# A minibinder against a histidine-containing phosphotransfer protein

The target was a histidine-containing phosphotransfer protein from Brassicaceae: MTAFYEFIINIRERPDNVDFKQVDSGVHQLKGSSSSVGARRVKNVCISFKECCDVQNREGCLRCLQQVDYEYKMLKTKLQDLFNLEKQILQAGGTIPQVDIN

Starting binder: GIRARIRFEDDDEEGIVSIVLVIRVKKGKEAPSFKEALKKALAELSKKGVEIEAPEEDEDGEDIYEIRLRFPKDSQDLRPANTAAFREFYNLL

Backbone model:
């Protein structure tokens, strides 16, 4: 999923013609993904993000986009060491069974 | 062989959720260099404060390593329905 790239193009690159329906759809998907894994900080920003979309507040959407980026990267940084170790296992010829589901 | 999976633990008493990487290594089937490399990698993580439990042997003769990342529940409540959903989220952006 490339939702973040679509947010940047839509909100930042088209300042006079933001497609708020497309942004709202992407935020809805991100909110769902965050909820399903329990990423509470990202989910909370998505709630605010959808509110800004509802009232077509471009500046609010930009602030929420920056905060989503921050909160997601903070969580990802804490997980980095764990997934780096997974990569080392794969490089050594090991398996990660949950990854191999069709 | 070498197998790994992610497990999620909830400790309501301490208000902590944990993400646990479980590594299972079969005896005598893998290059000794993997266990040496793993030992070095785990030592580096331990220096960073990551909780690493001493390896245990299960009923099938496999060594089991657990690497635990702990999160206070007031910041995150990480309980994915499955590991695929968690991995998809991790790679989302």
């Amino acid at each position: 999923m490339t939702a973040f790239y679509e947010f940047i193009i839509n909100i930042r690159e088209r300042p006079d013609n933001v497609d708020f329906k497309q942004v709202d759809s992407g935020v809805h998907q991100l909110k769902g993904s965050s909820s399903s894994v329990g990423a509470r900080r990202v989910k909370n920003v998505c709630i605010s993000f959808k509110e800004c979309c509802d009232v077509q507040n471009r500046e609010g959407c930009l602030r929420c986009l920056q905060q989503v980026d921050y909160e997601y990267k903070m969580l990802k940084t804490k997980l980095q060491d764990l997934f780096n170790l997974e990569k080392q296992i794969l490089q050594a010829g090991g398996t990660i069974p949950q990854v191999d589901i069709n | 062989g070498i197998r790994a999976r992610i497990r999620f633990e909830d400790d309501d008493e301490e208000g902590i959720v944990s993400i646990v990487l479980v590594i299972r290594v079969k005896k005598g089937k893998e290059a000794p260099s993997f266990k040496e490399a793993l030992k070095k990698a785990l030592a580096e993580l331990s220096k960073k404060g990551v909780e690493i439990e001493a390896p245990e042997e299960d009923e099938d003769g496999e060594d089991i390593y657990e690497i635990r990342l702990r999160f206070p529940k007031d910041s995150q409540d990480l309980r994915p329905a499955n590991t695929a959903a968690f991995r998809e989220f991790y790679n989302l952006l």

Every structure here was modelled, and every verdict on binding is a prediction drawn from the modelled interface, not a measurement.

## The second helix and the tail

The first step was Y90->F in the binder's second helix, and the variant was predicted to perform better than the start. Tyrosine had rested against the target's K76, L79 and F83. Phenylalanine kept these and the backbone hydrogen bonds, and also reached the target's Y72 and L75. This largely hydrophobic patch may prefer a ring without a hydroxyl. The variant became the running best.

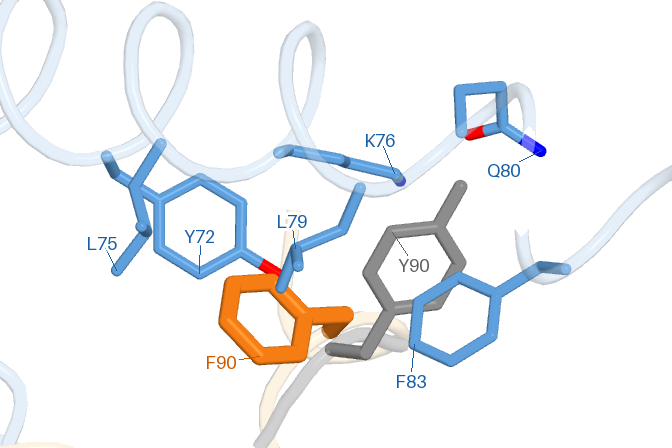
Y90->F, with the old side chain gray, the new one orange, and the target's Y72, L75, K76, L79 and F83 blue. Only one of the repeated predictions is pictured each time, with dashes for its possible hydrogen bonds; some don't hold up in repeat predictions, and the text doesn't count them.

Next came A4->L in the first strand with F90->Y, and predicted affinity worsened sharply. Leucine added the target's E86 and I96 to alanine's contact with I89, while tyrosine gave up packing against the target's Y72 and L75. The reversal at position 90 probably contributed, but its share could not be separated.

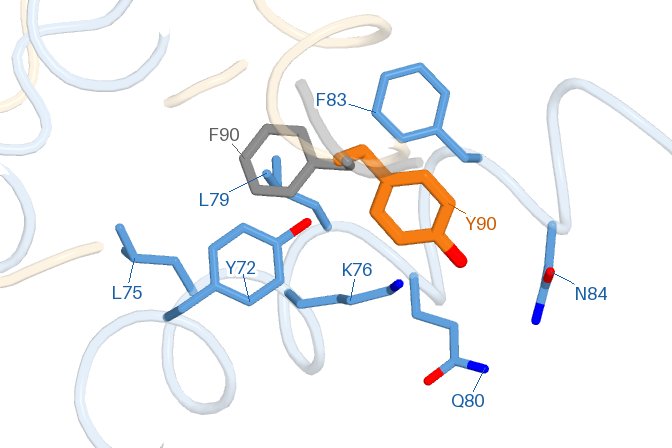
F90->Y among the target's Y72, L75, K76, L79, Q80 and F83.

With L92->R in the tail, affinity probably stayed level with the running best. Leucine had leaned on the target's Y72 and made backbone hydrogen bonds to it and T2, whereas arginine only grazed both. Those contacts seemed dispensable, but the change was not kept.

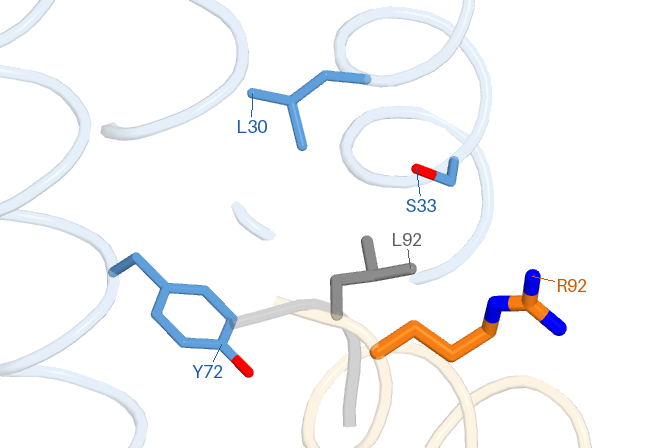
L92->R near the target's L30, S33 and Y72.

## The sheet and the first helix

The variant with F8->K and F71->M, in the first and fourth strands, was predicted to perform far worse than the running best. Position 8 had no lasting contact in either form. F71 had lain against the target's L75, K78 and L79, and methionine held none of them. A flexible chain may replace that broad ring poorly, though F8->K could also have disturbed the fold.

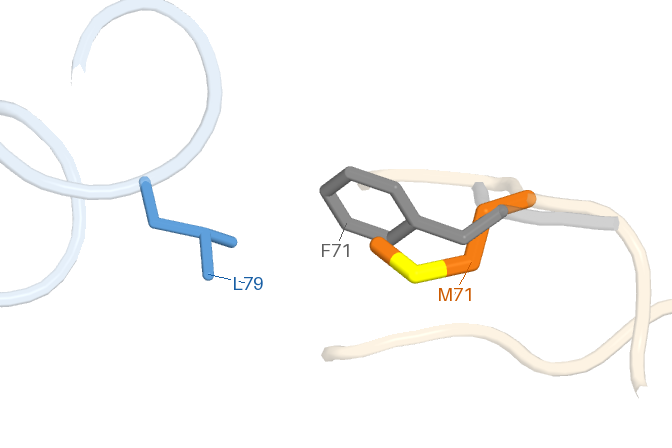
F71->M near the target's L79, with the old binder laid onto the new pose.

After A41->W in the first helix, predicted affinity fell steeply. Alanine had just brushed the target's L85 and Q88, and the variant could not be placed reliably on the target. The fused rings of tryptophan may have fitted badly, but no contacts were available to show it.

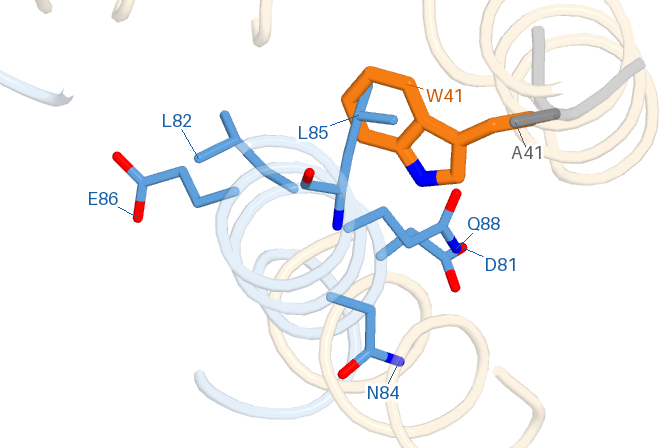
A41->W laid onto the earlier pose, by the target's D81, N84, L85 and Q88.

With K48->M in the first helix and L69->A in the fourth strand, affinity probably sank far below the running best. K48 had formed a salt bridge with the target's D81, and L69 had nestled against its L79 and L82. No dependable binding mode remained, and losing either the charge or the hydrophobic bulk could have been responsible.

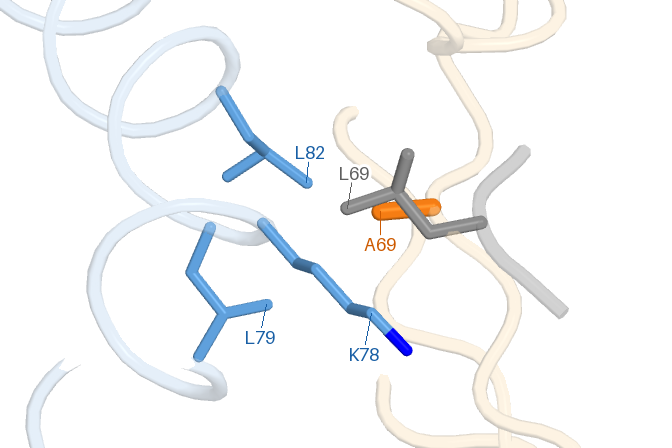
L69->A laid onto the earlier pose, by the target's K78, L79 and L82.

## Strands and loops

The variant with R5->E in the first strand and N91->H in the tail was predicted to outperform the running best. Arginine had skimmed the target's P97, and N91 had made a backbone hydrogen bond to its Y72. Neither replacement held a contact, so the gain had no direct explanation, although the binder's I67 and F89 newly met the target's L82 and L30, respectively. Both changes were carried forward.

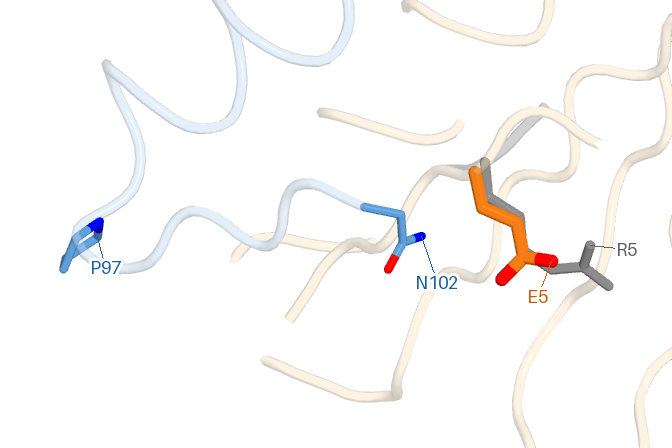
R5->E near the target's P97 and N102.

I6->V in the first strand came with L78->H in the loop before the second helix, and predicted affinity dropped heavily. I6 had touched the target's F83, and L78 its G38 and L75. The shorter valine and more polar histidine made only glancing contacts, and the binder shifted, losing two hydrogen bonds to the target's R40. Either change may have loosened its seating.

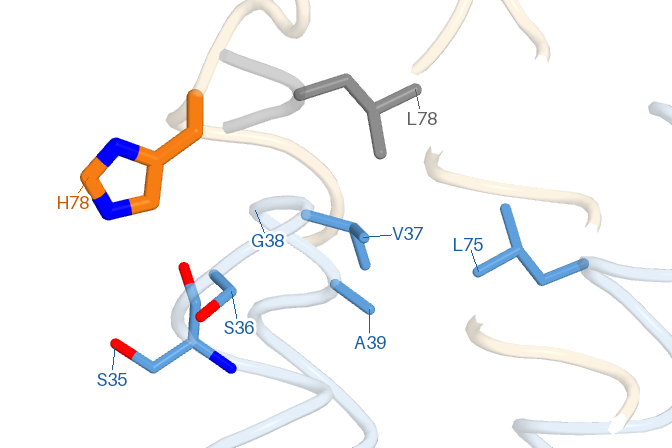
L78->H beside the target's S36, V37, G38, A39 and L75.

The L69->K variant's affinity probably fell far below the running best. Leucine had covered the target's L79 and L82, and with lysine the model found no trustworthy placement. Burying a charge against two leucines is costly, and this result, like the earlier one involving alanine, suggested a need for hydrophobic bulk here.

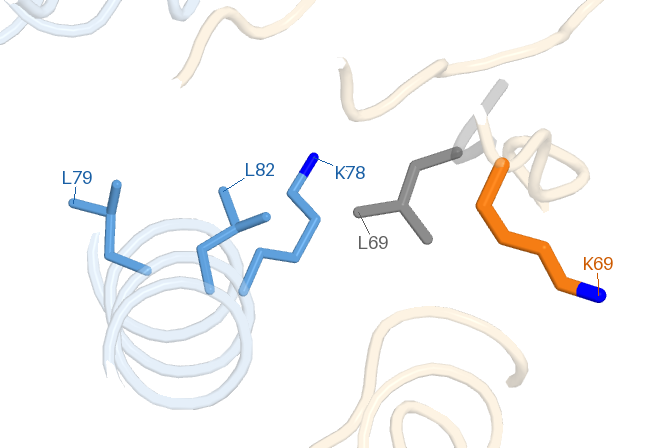
L69->K laid onto the earlier pose, by the target's K78, L79 and L82.

The variant with L21->S in the second strand and F34->Q in the first helix was predicted to perform much worse than the running best. L21 had pressed against the target's L82, L85 and E86, and F34 against its I89 and A92. The variant's position became uncertain, plausibly because polar groups could not cover this greasy surface, though neither change was tested alone.

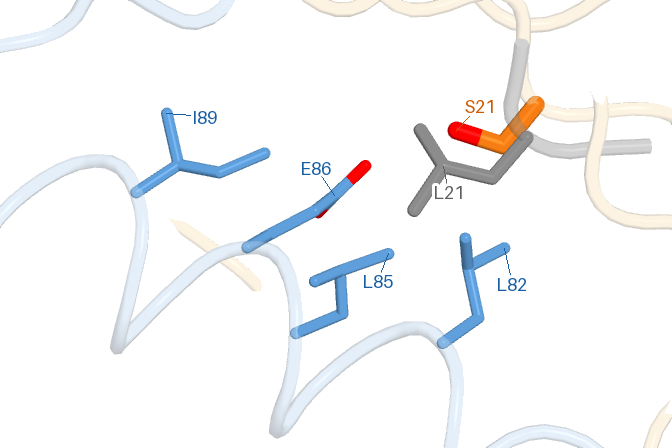
L21->S laid onto the earlier pose, by the target's L82, L85, E86 and I89.

## The tail and the loop before the second helix

R3->T in the first strand was paired with L93->N at the tail's tip, and predicted affinity improved greatly. Neither old residue had a persistent contact, nor did threonine, and asparagine merely brushed the target's K87. The contacts did not explain the gain. Both changes entered the running best.

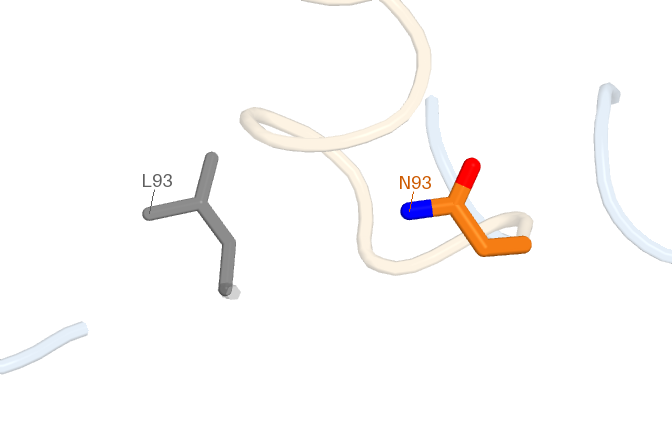
L93->N, with the old binder laid onto the new pose and no target residue close enough to draw.

With L92->S, affinity probably sank well below the running best. By now L92 lay against the target's L79, Q80 and F83, while serine only grazed K76. Arginine had been tolerated when this residue sat by the target's Y72, so the leucine may have mattered only once the tail had moved.

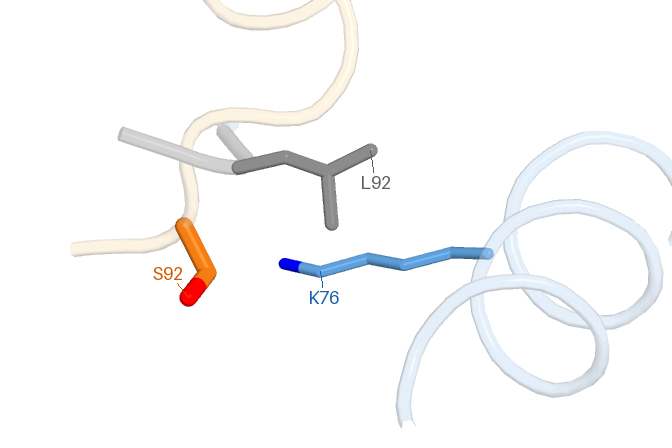
L92->S near the target's K76, with the old binder laid onto the new pose.

The loop variant Q76->D was predicted to perform far worse than the running best. Glutamine had hydrogen-bonded to the backbone of the target's R40 and rested on its R41 and L75. Aspartate kept all this and added a bond to the R41 backbone, but the binder's L21, I67 and F86 each lost a contact. The shorter, charged side chain may have pulled the binder askew, despite the apparent appeal of an acid beside two arginines.

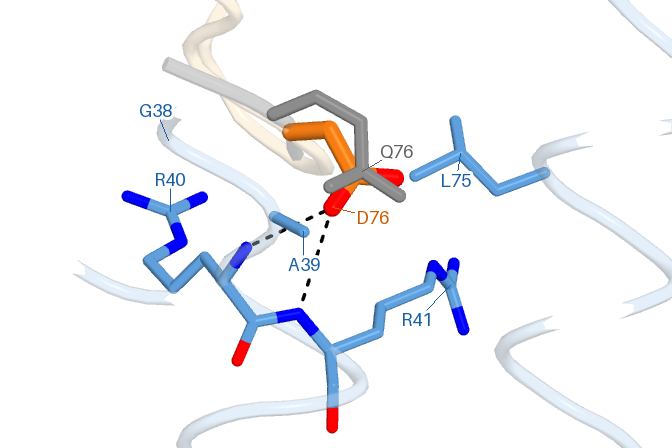
Q76->D beside the target's G38, R40, R41 and L75.

For L38->H in the first helix with R79->N in the loop, predicted affinity declined steeply. Histidine lost leucine's hold on the target's L85. Where arginine had skimmed the target's S36 and V37, asparagine made a backbone hydrogen bond to V37, yet the binder's S75, Q76 and L78 each lost a contact. These losses may have outweighed the new bond, and either change could have caused them.

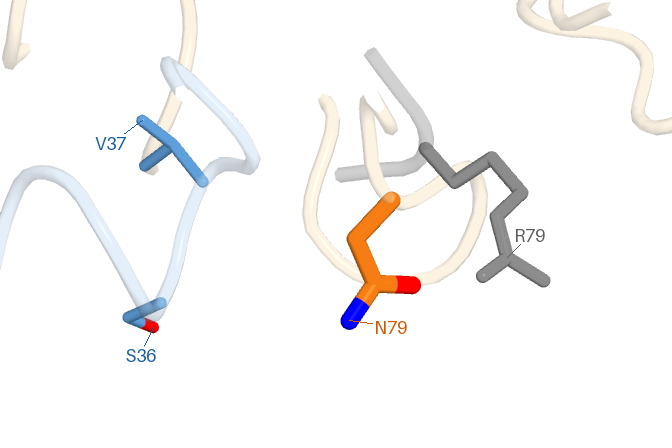
R79->N by the target's S36 and V37.

## The helices and the first strand

The A41->Y variant's affinity probably remained level with the running best. Alanine had scarcely reached the target's L85, whereas tyrosine met its L85, I96, V99 and I101 and hydrogen-bonded to its D81 backbone. A large ring could therefore fit, so size alone seemed not to explain the tryptophan result. The extra contacts brought no predicted gain, and alanine stayed.

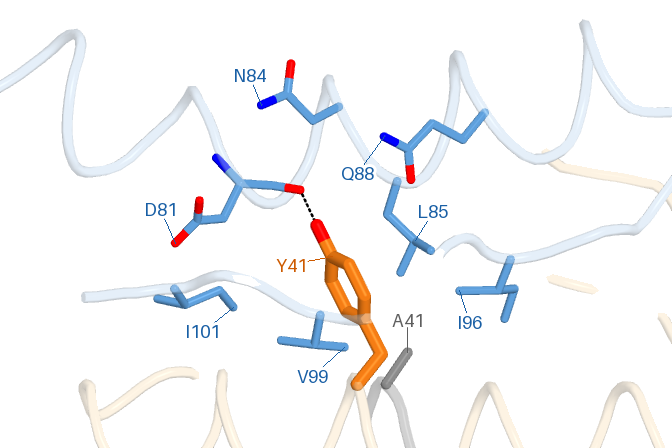
A41->Y among the target's D81, L85, I96, V99 and I101.

The variant with I6->V and, in the second helix, R87->F was predicted to perform much worse than the running best. Valine kept the target's F83 but lost L82. Phenylalanine also kept F83 but forfeited arginine's salt bridge with the target's E86. Both variants containing V6 had fared badly, which cast suspicion on it without isolating it.

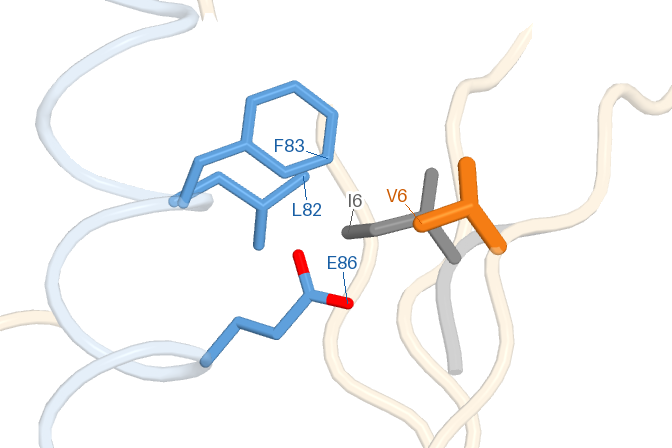
I6->V beside the target's L82, F83 and E86.

## What the target wants

The best design carried R3->T, R5->E, Y90->F, N91->H and L93->N, and was predicted to bind far better than the start, with a confidently modelled interface.

Its sequence: GITAEIRFEDDDEEGIVSIVLVIRVKKGKEAPSFKEALKKALAELSKKGVEIEAPEEDEDGEDIYEIRLRFPKDSQDLRPANTAAFREFFHLN

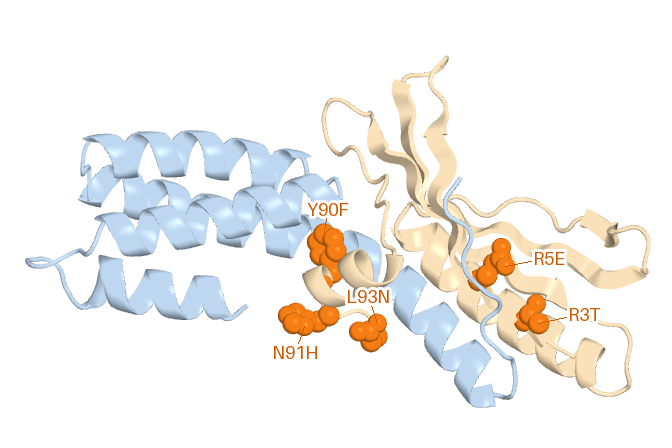
The final complex, with the target pale blue, the binder pale orange and side chains that differ from the start as orange spheres.

The predictions favored hydrophobic cover along the target's helical face at L75, L79, L82, F83, L85 and I89. The binder supplied aliphatic side chains at I6, L21, L38, L69, L78 and L92, and rings at F34, F71 and F90, with the untested F86 and F89 extending the cover to the target's V37. Single changes supported leucine at 69 and 92 and phenylalanine at 90. Evidence for the other tested hydrophobic positions came only from paired changes.

At the rim, the predictions favored the binder's neutral Q76 over aspartate beside the target's R40 and R41. They were also consistent with keeping the binder's K48 and R87 opposite the target's D81 and E86. They argued against shrinking the packed side chains or making them polar, against a charge at binder position 69, and against tryptophan at 41. Added contacts were no guarantee of progress, and the largest predicted gain came from a pair of changes that hardly touched the target.